The target was an actinomycete protein annotated as polyketide cyclase / dehydrase and lipid transport, possibly a single domain of it.

Target sequence: MTDDVRDLRVHVARPVAEVHAFASAPANLPRWAPGLGRAVRRDGDDWFVEQPDGWARVRFTAPDEVGVLDHDVLTASGDTVHVGLRAVPADGGCDVLFTLRRPPGASDEELERDAALVAADLERLRQVVESEDPSGA

Starting nanobody, numbered sequentially along the chain: QVQLAETGGGLVQPGGARTLSCAASESNLKFFTLGWYRQAPGKPRELVAEISYDGRTTYGDSLKGRFTISRDNAANTVNLQMNNLAPEDTALYYCNAKRRYYGLLLDYWGQGTQVTVSS

Folding the sequences together gives this model.
Amino acid sequence: MTDDVRDLRVHVARPVAEVHAFASAPANLPRWAPGLGRAVRRDGDDWFVEQPDGWARVRFTAPDEVGVLDHDVLTASGDTVHVGLRAVPADGGCDVLFTLRRPPGASDEELERDAALVAADLERLRQVVESEDPSGA
Amino acid sequence: QVQLAETGGGLVQPGGARTLSCAASESNLKFFTLGWYRQAPGKPRELVAEISYDGRTTYGDSLKGRFTISRDNAANTVNLQMNNLAPEDTALYYCNAKRRYYGLLLDYWGQGTQVTVSS
């Protein structure tokens, strides 16, 4: 039996502030989390990602709080998920921590497959951030 | 985005057989639960067959034995073998791929391929 919560992590060899600046920008989501949506659209102060059922709203809950990358996804069908995501200082950079919660009715197999996708996205985040020019001020 | 393309539809004589195939262009289907659905004119879309990541299958009522779903992860396809077709099998057949992503259940659909069984 798998626990109802999975903590997944990746170490990024960049300061928390750099990881936060990249990952808290909704325009960057397709670059590291392409499964959430292949395209991003802005409408006023709101950000949307293109999902199969239509545009989903993405809202970071505390984007000014460095290291807090939590966000909500509200789908076109009205489903809502909270993504628990943190970047914390660690030797040589930071650790990015994703809290994956089992949705109601999901099997152990479904949770394991989702966790594998999360791990792949975290690795993609690491690769993109570590390859970026640190010129962002 | 997962894009799914069905092939293999067309006109079939009663009692005939046909294989539908579905391929993806931008995603590895091994991460998905795959399925075939159909919709006849004036009827709701119904499950024909579903195959999980590990190969477990589920069939719509009365279709097991005549219809067989299979997946070929190396070819990145899902197939539906249909045998002993009858006019009531006439429908638009859709490929479906679904997976959990960050807890959300995401469903992807093809455009559909028409199977018409002459009466």
């Amino acid at each position: 039996m798998t626990d109802d919560v999975r903590d997944l992590r990746v170490h990024v060899a960049r300061p928390v502030a750099e990881v936060h600046a990249f990952a808290s920008a909704p325009a960057n989501l397709p670059r590291w989390a392409p499964g959430l949506g292949r395209a991003v659209r802005r409408d006023g102060d709101d950000w949307f990602v293109e999902q199969p059922d239509g545009w989903a709203r993405v809202r970071f809950t505390a984007p000014d709080e460095v290291g807090v990358l939590d966000h909500d996804v509200l789908t076109a069908s009205g489903d809502t998920v909270h993504v628990g995501l943190r970047a914390v200082p660690a030797d040589g950079g930071c650790d990015v921590l994703f809290t994956l919660r089992r949705p109601p009715g999901a099997s152990d197999e479904e949770l394991e497959r989702d966790a594998a996708l999360v791990a792949a996205d975290l690795e993609r985040l690491r690769q993109v951030v570590e390859s970026e020019d640190p010129s962002g001020a | 985005q997962v894009q799914l393309a069905e092939t293999g539809g067309g006109l079939v004589q009663p009692g005939g057989a046909r294989t539908l195939s579905c391929a993806a262009s931008e995603s590895n289907l091994k991460f998905f639960t795959l399925g075939w659905y159909r919709q006849a004119p004036g009827k709701p879309r119904e499950l024909v067959a579903e195959i999980s990541y590990d190969g477990r299958t589920t069939y719509g009522d009365s279709l097991k034995g005549r219809f067989t779903i299979s997946r070929d992860n190396a070819a990145n396809t899902v197939n539906l073998q249909m045998n002993n077709l009858a006019p009531e099998d006439t429908a638009l057949y859709y490929c479906n791929a679904k997976r959990r992503y960050y807890g959300l259940l995401l469903d992807y659909w093809g455009q559909g391929t028409q199977v018409t069984v002459s009466s």

All structures and binding effects were predicted by computation, and none was measured.

The predicted consequence of E26W+L104N for complex formation was a large loss relative to the starting baseline, with no reliable binding pose. Binder Leu104, in CDR3, had rested against target Thr75 and Val81, whereas Glu26 in CDR1 had no stable contact. A polar amide probably suited that strand surface poorly, although the new tryptophan may also have contributed.

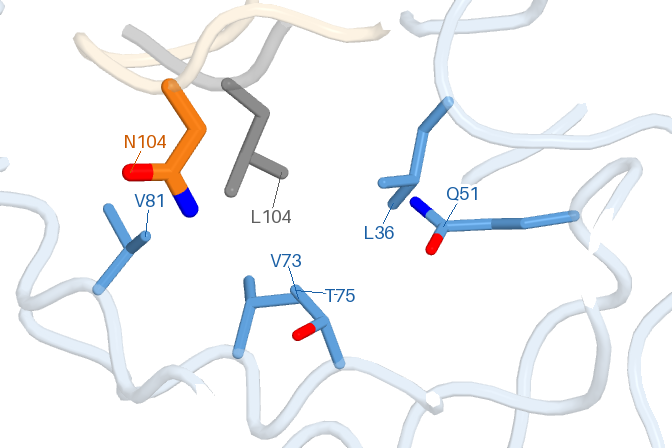
L104N near target Val73, Thr75 and Val81, with the old side chain in gray, the new one in orange and target residues in blue. Throughout, dashed lines are the polar contacts of just the one model drawn; only those that persist from model to model count as bonds in the text.

In the computational screen, R100I+Y102F was predicted to weaken binding severely and gave no dependable pose. In CDR3, Arg100 had formed a salt bridge with target Glu110, while Tyr102 had lain against target Val83, Phe98 and Val118 and hydrogen-bonded to Asp121. The replacements removed both the charge and the hydroxyl, and either loss could have mattered.

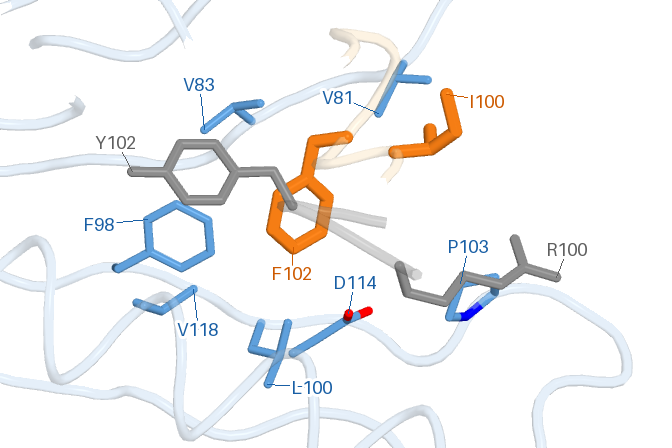
Y102F and R100I with target Val83, Phe98, Pro103 and Asp114.

With Y102K+L106F, the modelled binder held the target far less firmly and could not be placed with confidence. Lysine put a charge where the Tyr102 ring had met a largely hydrophobic pocket, a likely penalty. The larger ring replacing CDR3 Leu106, which had touched target Pro52, was not assessed separately.

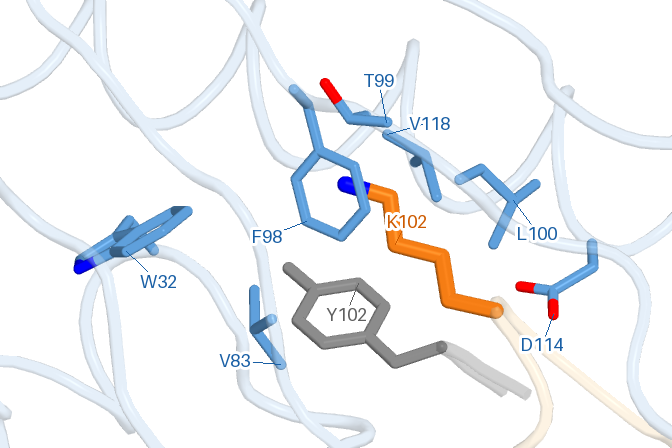
Y102K, superimposed on the earlier pose, with target Trp32, Val83 and Phe98.

Introducing T33V+Y102W gave tighter predicted binding, and this design became the baseline. Binder Trp102 retained packing against target Val83 and Phe98, gave up Val118, and reached Trp32, Ala33 and Leu36. It also kept the backbone hydrogen bond to target Asp114 and the hydrogen bond to Asp121. Position 33 in CDR1 made no stable contact before or after, suggesting that the indole drove the gain by filling more of the pocket while still offering a donor.

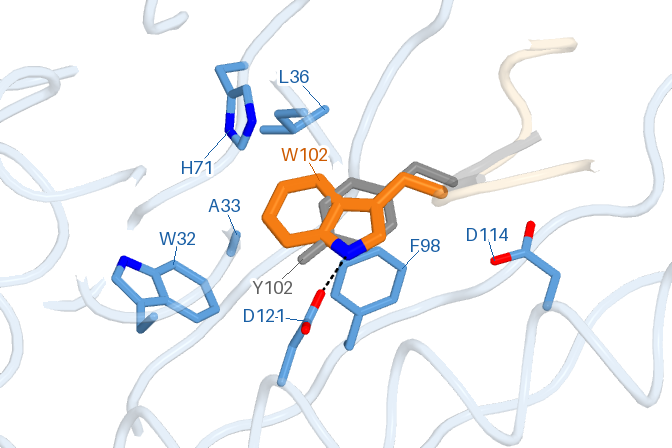
Y102W with target Trp32, Ala33, Leu36, Phe98 and Asp121.

What F31K+W102Y produced was much weaker predicted binding, without a credible pose. In CDR1, Phe31 had contacted target Leu117, and the return to Tyr102 withdrew the larger ring from the pocket. Because tyrosine had supported a pose in the starting design, Lys31 was also suspect, perhaps through repulsion from nearby target Arg113.

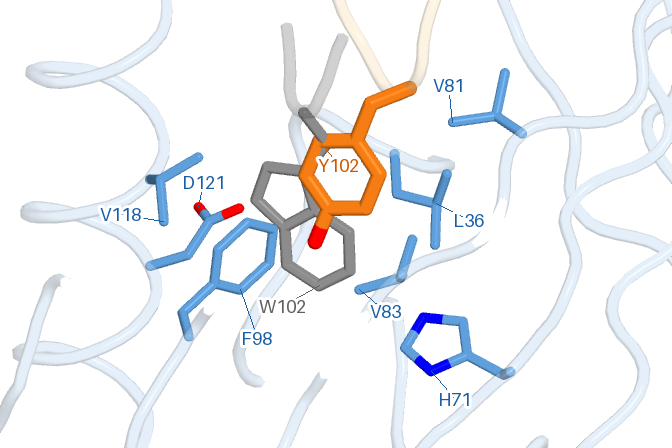
W102Y with target Leu36, Val83, Phe98 and Asp121.

For Y53R+Y108F, the computed effect on complex formation was a loss. In CDR2, Tyr53 had spanned target Glu109 and Arg113, whereas Arg53 touched only the like-charged Arg113. Phe108 in CDR3 preserved the contact with target Pro52, although binder Leu106 lost it. New contacts from binder Gln1 to the target Pro34 backbone and from Phe31 to Arg113 evidently did not compensate.

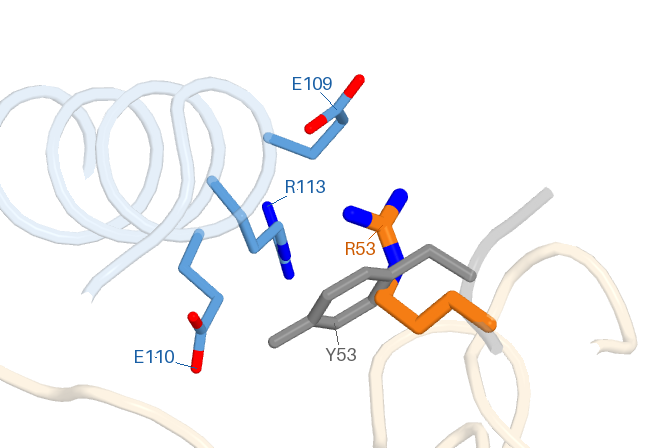
Y53R with target Glu109, Glu110 and Arg113.

D54R+R100Y was predicted to leave binding essentially unchanged, and the baseline was kept. In CDR2, Asp54 had sat close to the like-charged target Glu109; Arg54 instead packed against it, formed a backbone hydrogen bond with it and made a salt bridge with Glu112. Binder Tyr100 lost the salt bridge to target Glu110 but kept the surrounding packing and added Ala106. These gains and losses may have cancelled.

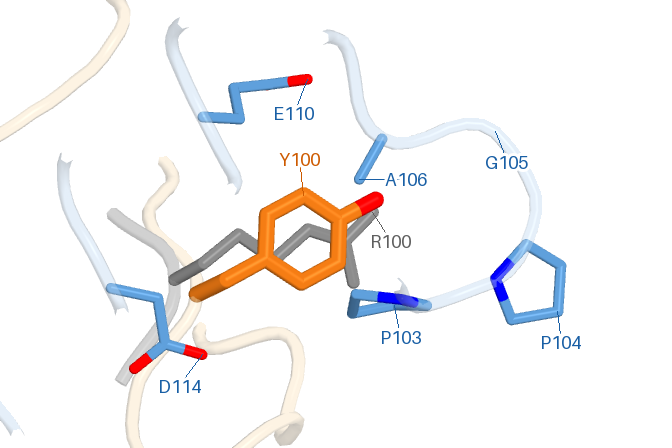
R100Y with target Pro103, Ala106, Glu110 and Asp114.

With Y101F+D107L, the binder was expected to grip the target much more loosely, and no reliable pose emerged. CDR3 Tyr101 had lain against target Leu36 and Leu117 while hydrogen-bonding to Asp121 and the Gly35 backbone. Binder Asp107 had only grazed target Pro52, so removal of the tyrosine hydroxyl was the more plausible cause.

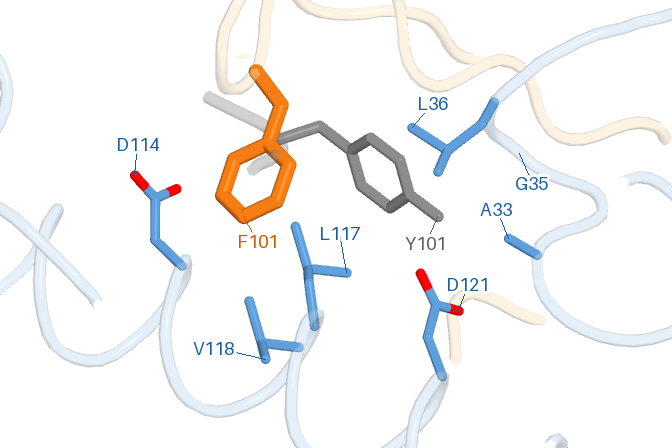
Y101F with target Gly35, Leu36, Leu117 and Asp121.

Introducing R56L+Y101W led to far looser predicted binding and left the pose unresolved. Leucine could not maintain the salt bridge between CDR2 Arg56 and target Glu109. Tryptophan at binder position 101 offered a donor, but its rigid bulk may have prevented that donor from reaching target Asp121.

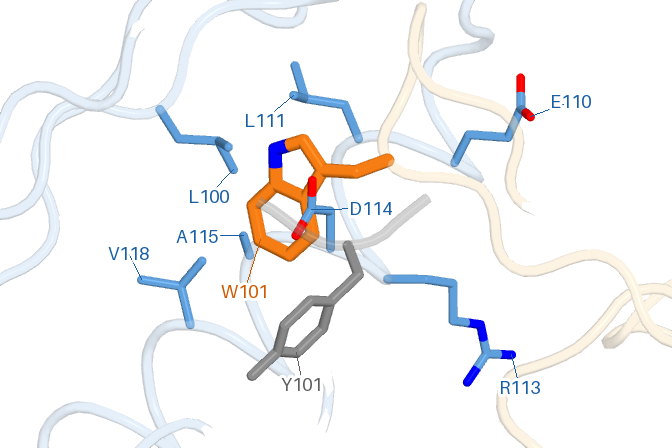
Y101W, superimposed on the earlier pose, with target Arg113, Asp114 and Val118.

Y101S+W102K produced much weaker modelled binding, again with no trustworthy pose. Both central aromatic residues of CDR3 were removed together. Serine was probably too short to reach target Asp121, and lysine again brought a charge to the pocket around target Val83 and Phe98.

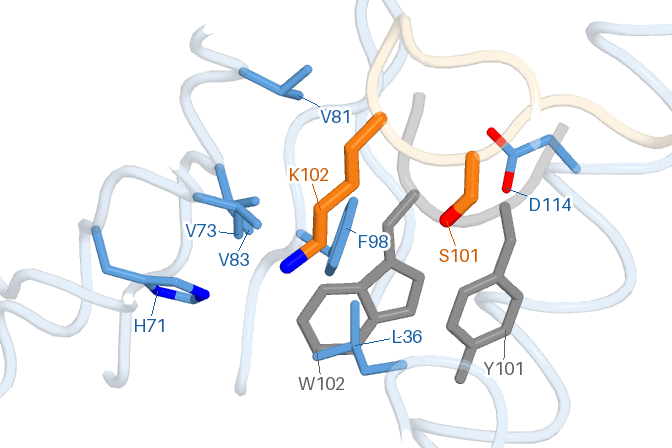
W102K and Y101S, superimposed on the earlier pose, with target Leu36, Val83 and Phe98.

The predicted result of D54P+Y101G was a large loss in complex formation, with the binder's placement uncertain. Gly101 had no side chain to cover target Leu36 and Leu117 or to engage Asp121. Pro54 removed an unfavorable charge near target Glu109 but may have distorted CDR2.

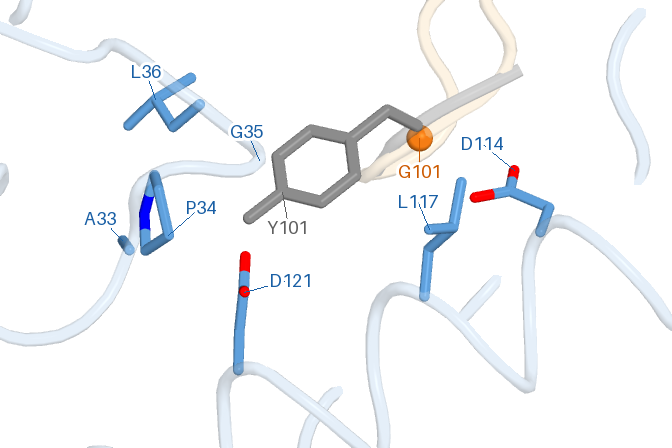
Y101G with target Gly35, Leu36, Leu117 and Asp121.

In the screen, R99E+G103Y was predicted to weaken binding sharply, and no convincing pose was found. In CDR3, Arg99 had leaned on target Leu117, and Gly103 had made a backbone hydrogen bond to Asp114. A bulky ring may have crowded this closely fitted segment, while Glu99 added negative charge near an already acidic target helix.

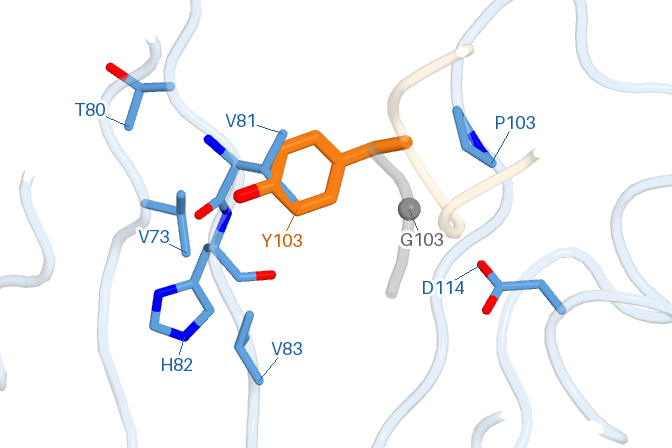
G103Y, superimposed on the earlier pose, with target Val81, Val83 and Asp114.

With F31D+D54K, the modelled binder held the target more firmly, and this design became the baseline. Binder Asp31 exchanged the packing of Phe31 on target Leu117 for a salt bridge with Arg113. Lys54 only brushed target Glu109, but it removed the earlier pairing of like charges. Both replacements appeared to improve charge complementarity along this helix, and their contributions were not separated.

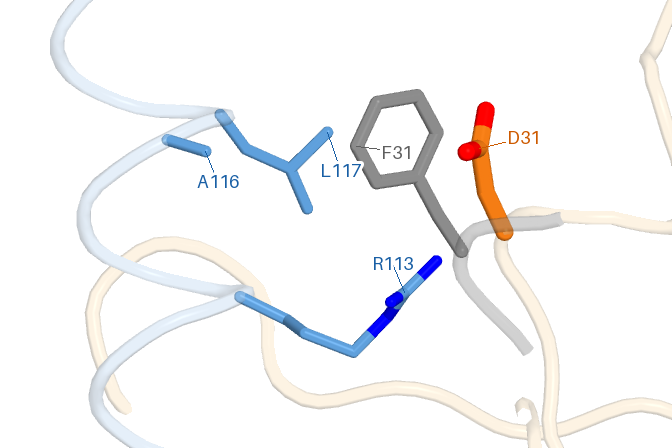
F31D with target Arg113, Ala116 and Leu117.

Introducing R56T+G103D gave much looser predicted binding. Binder Thr56 lost the salt bridge to target Glu109. Asp103 kept the backbone hydrogen bond to target Asp114 but pressed a carboxylate against Val81 and Pro103, near that acidic residue, which was probably costly. A new salt bridge between binder Glu26 and target Arg38 did not offset these changes.

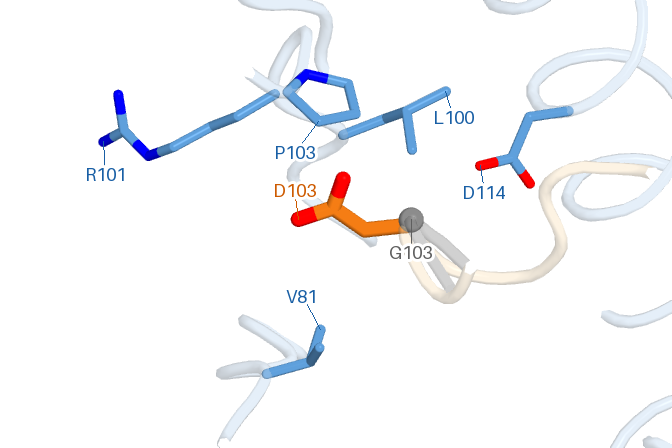
G103D with target Val81, Pro103 and Asp114.

What Y53L+R100W+Y101R produced was tighter predicted binding, and the three replacements entered the baseline. Binder Leu53 kept the packing on target Glu109 and Arg113, adding Glu110 and a backbone hydrogen bond to Glu109. Trp100 gave up the Glu110 salt bridge but covered target Pro103, Ala106, Glu110 and Asp114.

Arg101 lost the contacts with target Gly35, still lay against Leu36 and Leu117, and formed a salt bridge with Asp121. Its long chain and charged tip plausibly supplied the combination of packing and polar reach that the other replacements at this position had lacked. Binder Asp31 and Val33 also gained packing on the helix, and no single replacement could be credited.

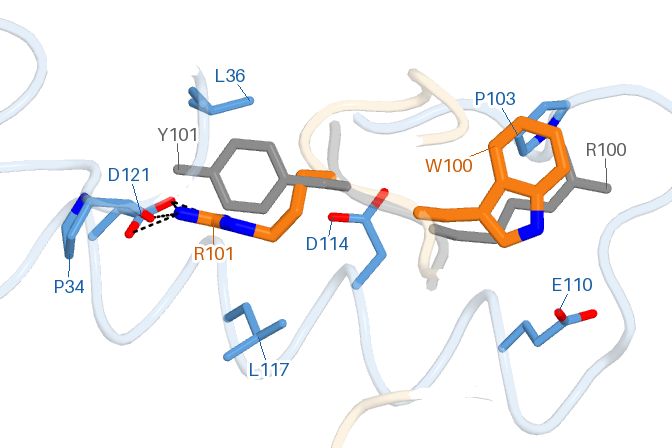
Y101R and R100W with target Leu36, Pro103, Glu110, Leu117 and Asp121.

For R99I+L104I, the predicted consequence was no appreciable difference, and neither replacement was retained. Binder Arg99 had by then only marginal contact with the target, as did Ile99. Ile104 sat on target Val73 and Val81 just as leucine had, suggesting that either aliphatic shape suited this patch.

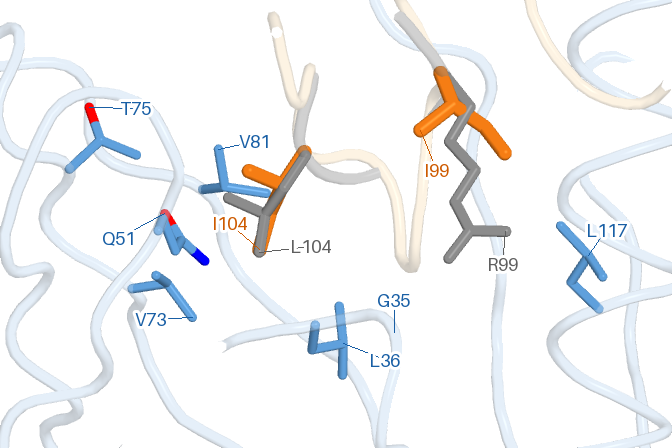
L104I and R99I with target Val73, Val81 and Leu117.

F32Y+L104I was likewise predicted to leave binding about the same, so the baseline stood. Position 32 in CDR1 had no stable target contact with either ring, and Ile104 again reproduced the leucine contacts. Binder Trp100 gained a hydrogen bond to target Glu110, while Asp31 lost its packing on Leu117.

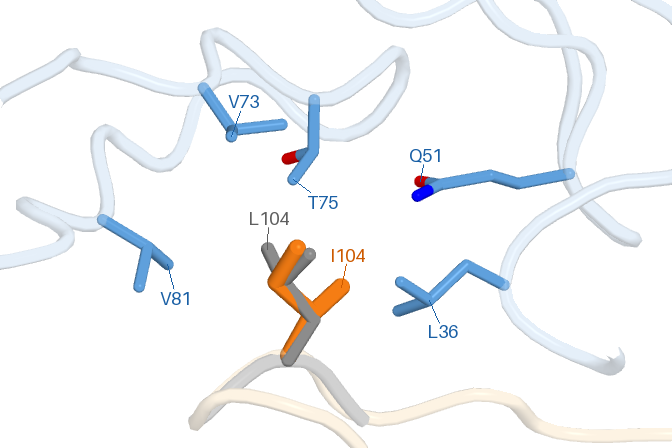
L104I with target Val73, Thr75 and Val81.

With L53T+D107P, the binder held the target less firmly in the prediction. Binder Thr53 hydrogen-bonded to target Arg113 but lost Glu109 and Glu110, and binder Val33 also left Glu110. Pro107 settled against target Asp53, and binder Lys54 gained a salt bridge with Glu109. Reduced coverage of the helix was a plausible cause, consistent with the loss of Glu109 contact seen with Arg53.

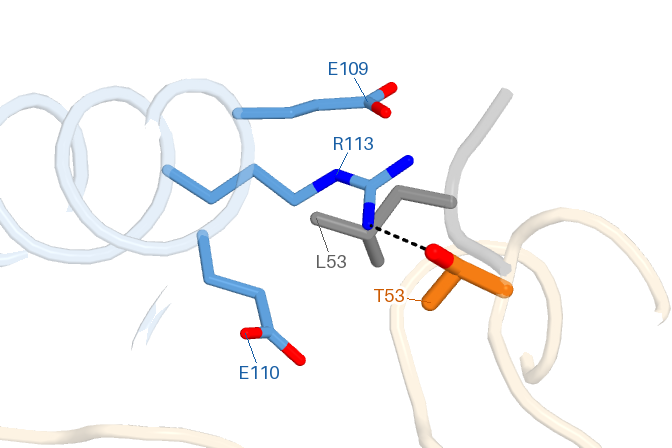
L53T with target Glu109, Glu110 and Arg113.

The best design overall carried F31D+T33V+Y53L+D54K+R100W+Y101R+Y102W. It was predicted to bind far better than the starting nanobody, with a confidently modelled interface.

Final sequence: QVQLAETGGGLVQPGGARTLSCAASESNLKDFVLGWYRQAPGKPRELVAEISLKGRTTYGDSLKGRFTISRDNAANTVNLQMNNLAPEDTALYYCNAKRWRWGLLLDYWGQGTQVTVSS

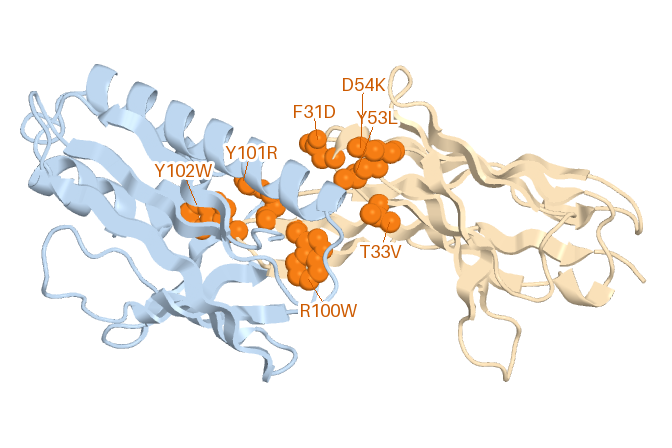
The final complex, with the target in pale blue, the binder in pale orange and side chains that differ from the start as orange spheres.

Taken together, and with the caveat that replacements were always tested in combination, the predictions favored an interface centered on CDR3 positions 100 to 104. Position 102 was best served by tryptophan, which filled the hydrophobic pocket around target Trp32, Leu36, Val83 and Phe98 and hydrogen-bonded to Asp121. Position 101 called for a long side chain able both to pack on target Leu36 and Leu117 and to engage Asp121, as arginine or tyrosine did. Position 100 accepted arginine or a large aromatic over target Pro103 and Glu110. Glycine was favored at 103, beside target Asp114, and leucine or isoleucine at 104, against Val73 and Val81.

Along the target helix bearing Glu109 and Arg113, the predictions favored an acidic binder residue at 31, leucine at 53, lysine at 54 and retention of Arg56. They argued against lysine or phenylalanine at 102, a side chain at 101 unable to bond to Asp121, bulk or negative charge at 103, asparagine at 104, and new positive charge facing target Arg113.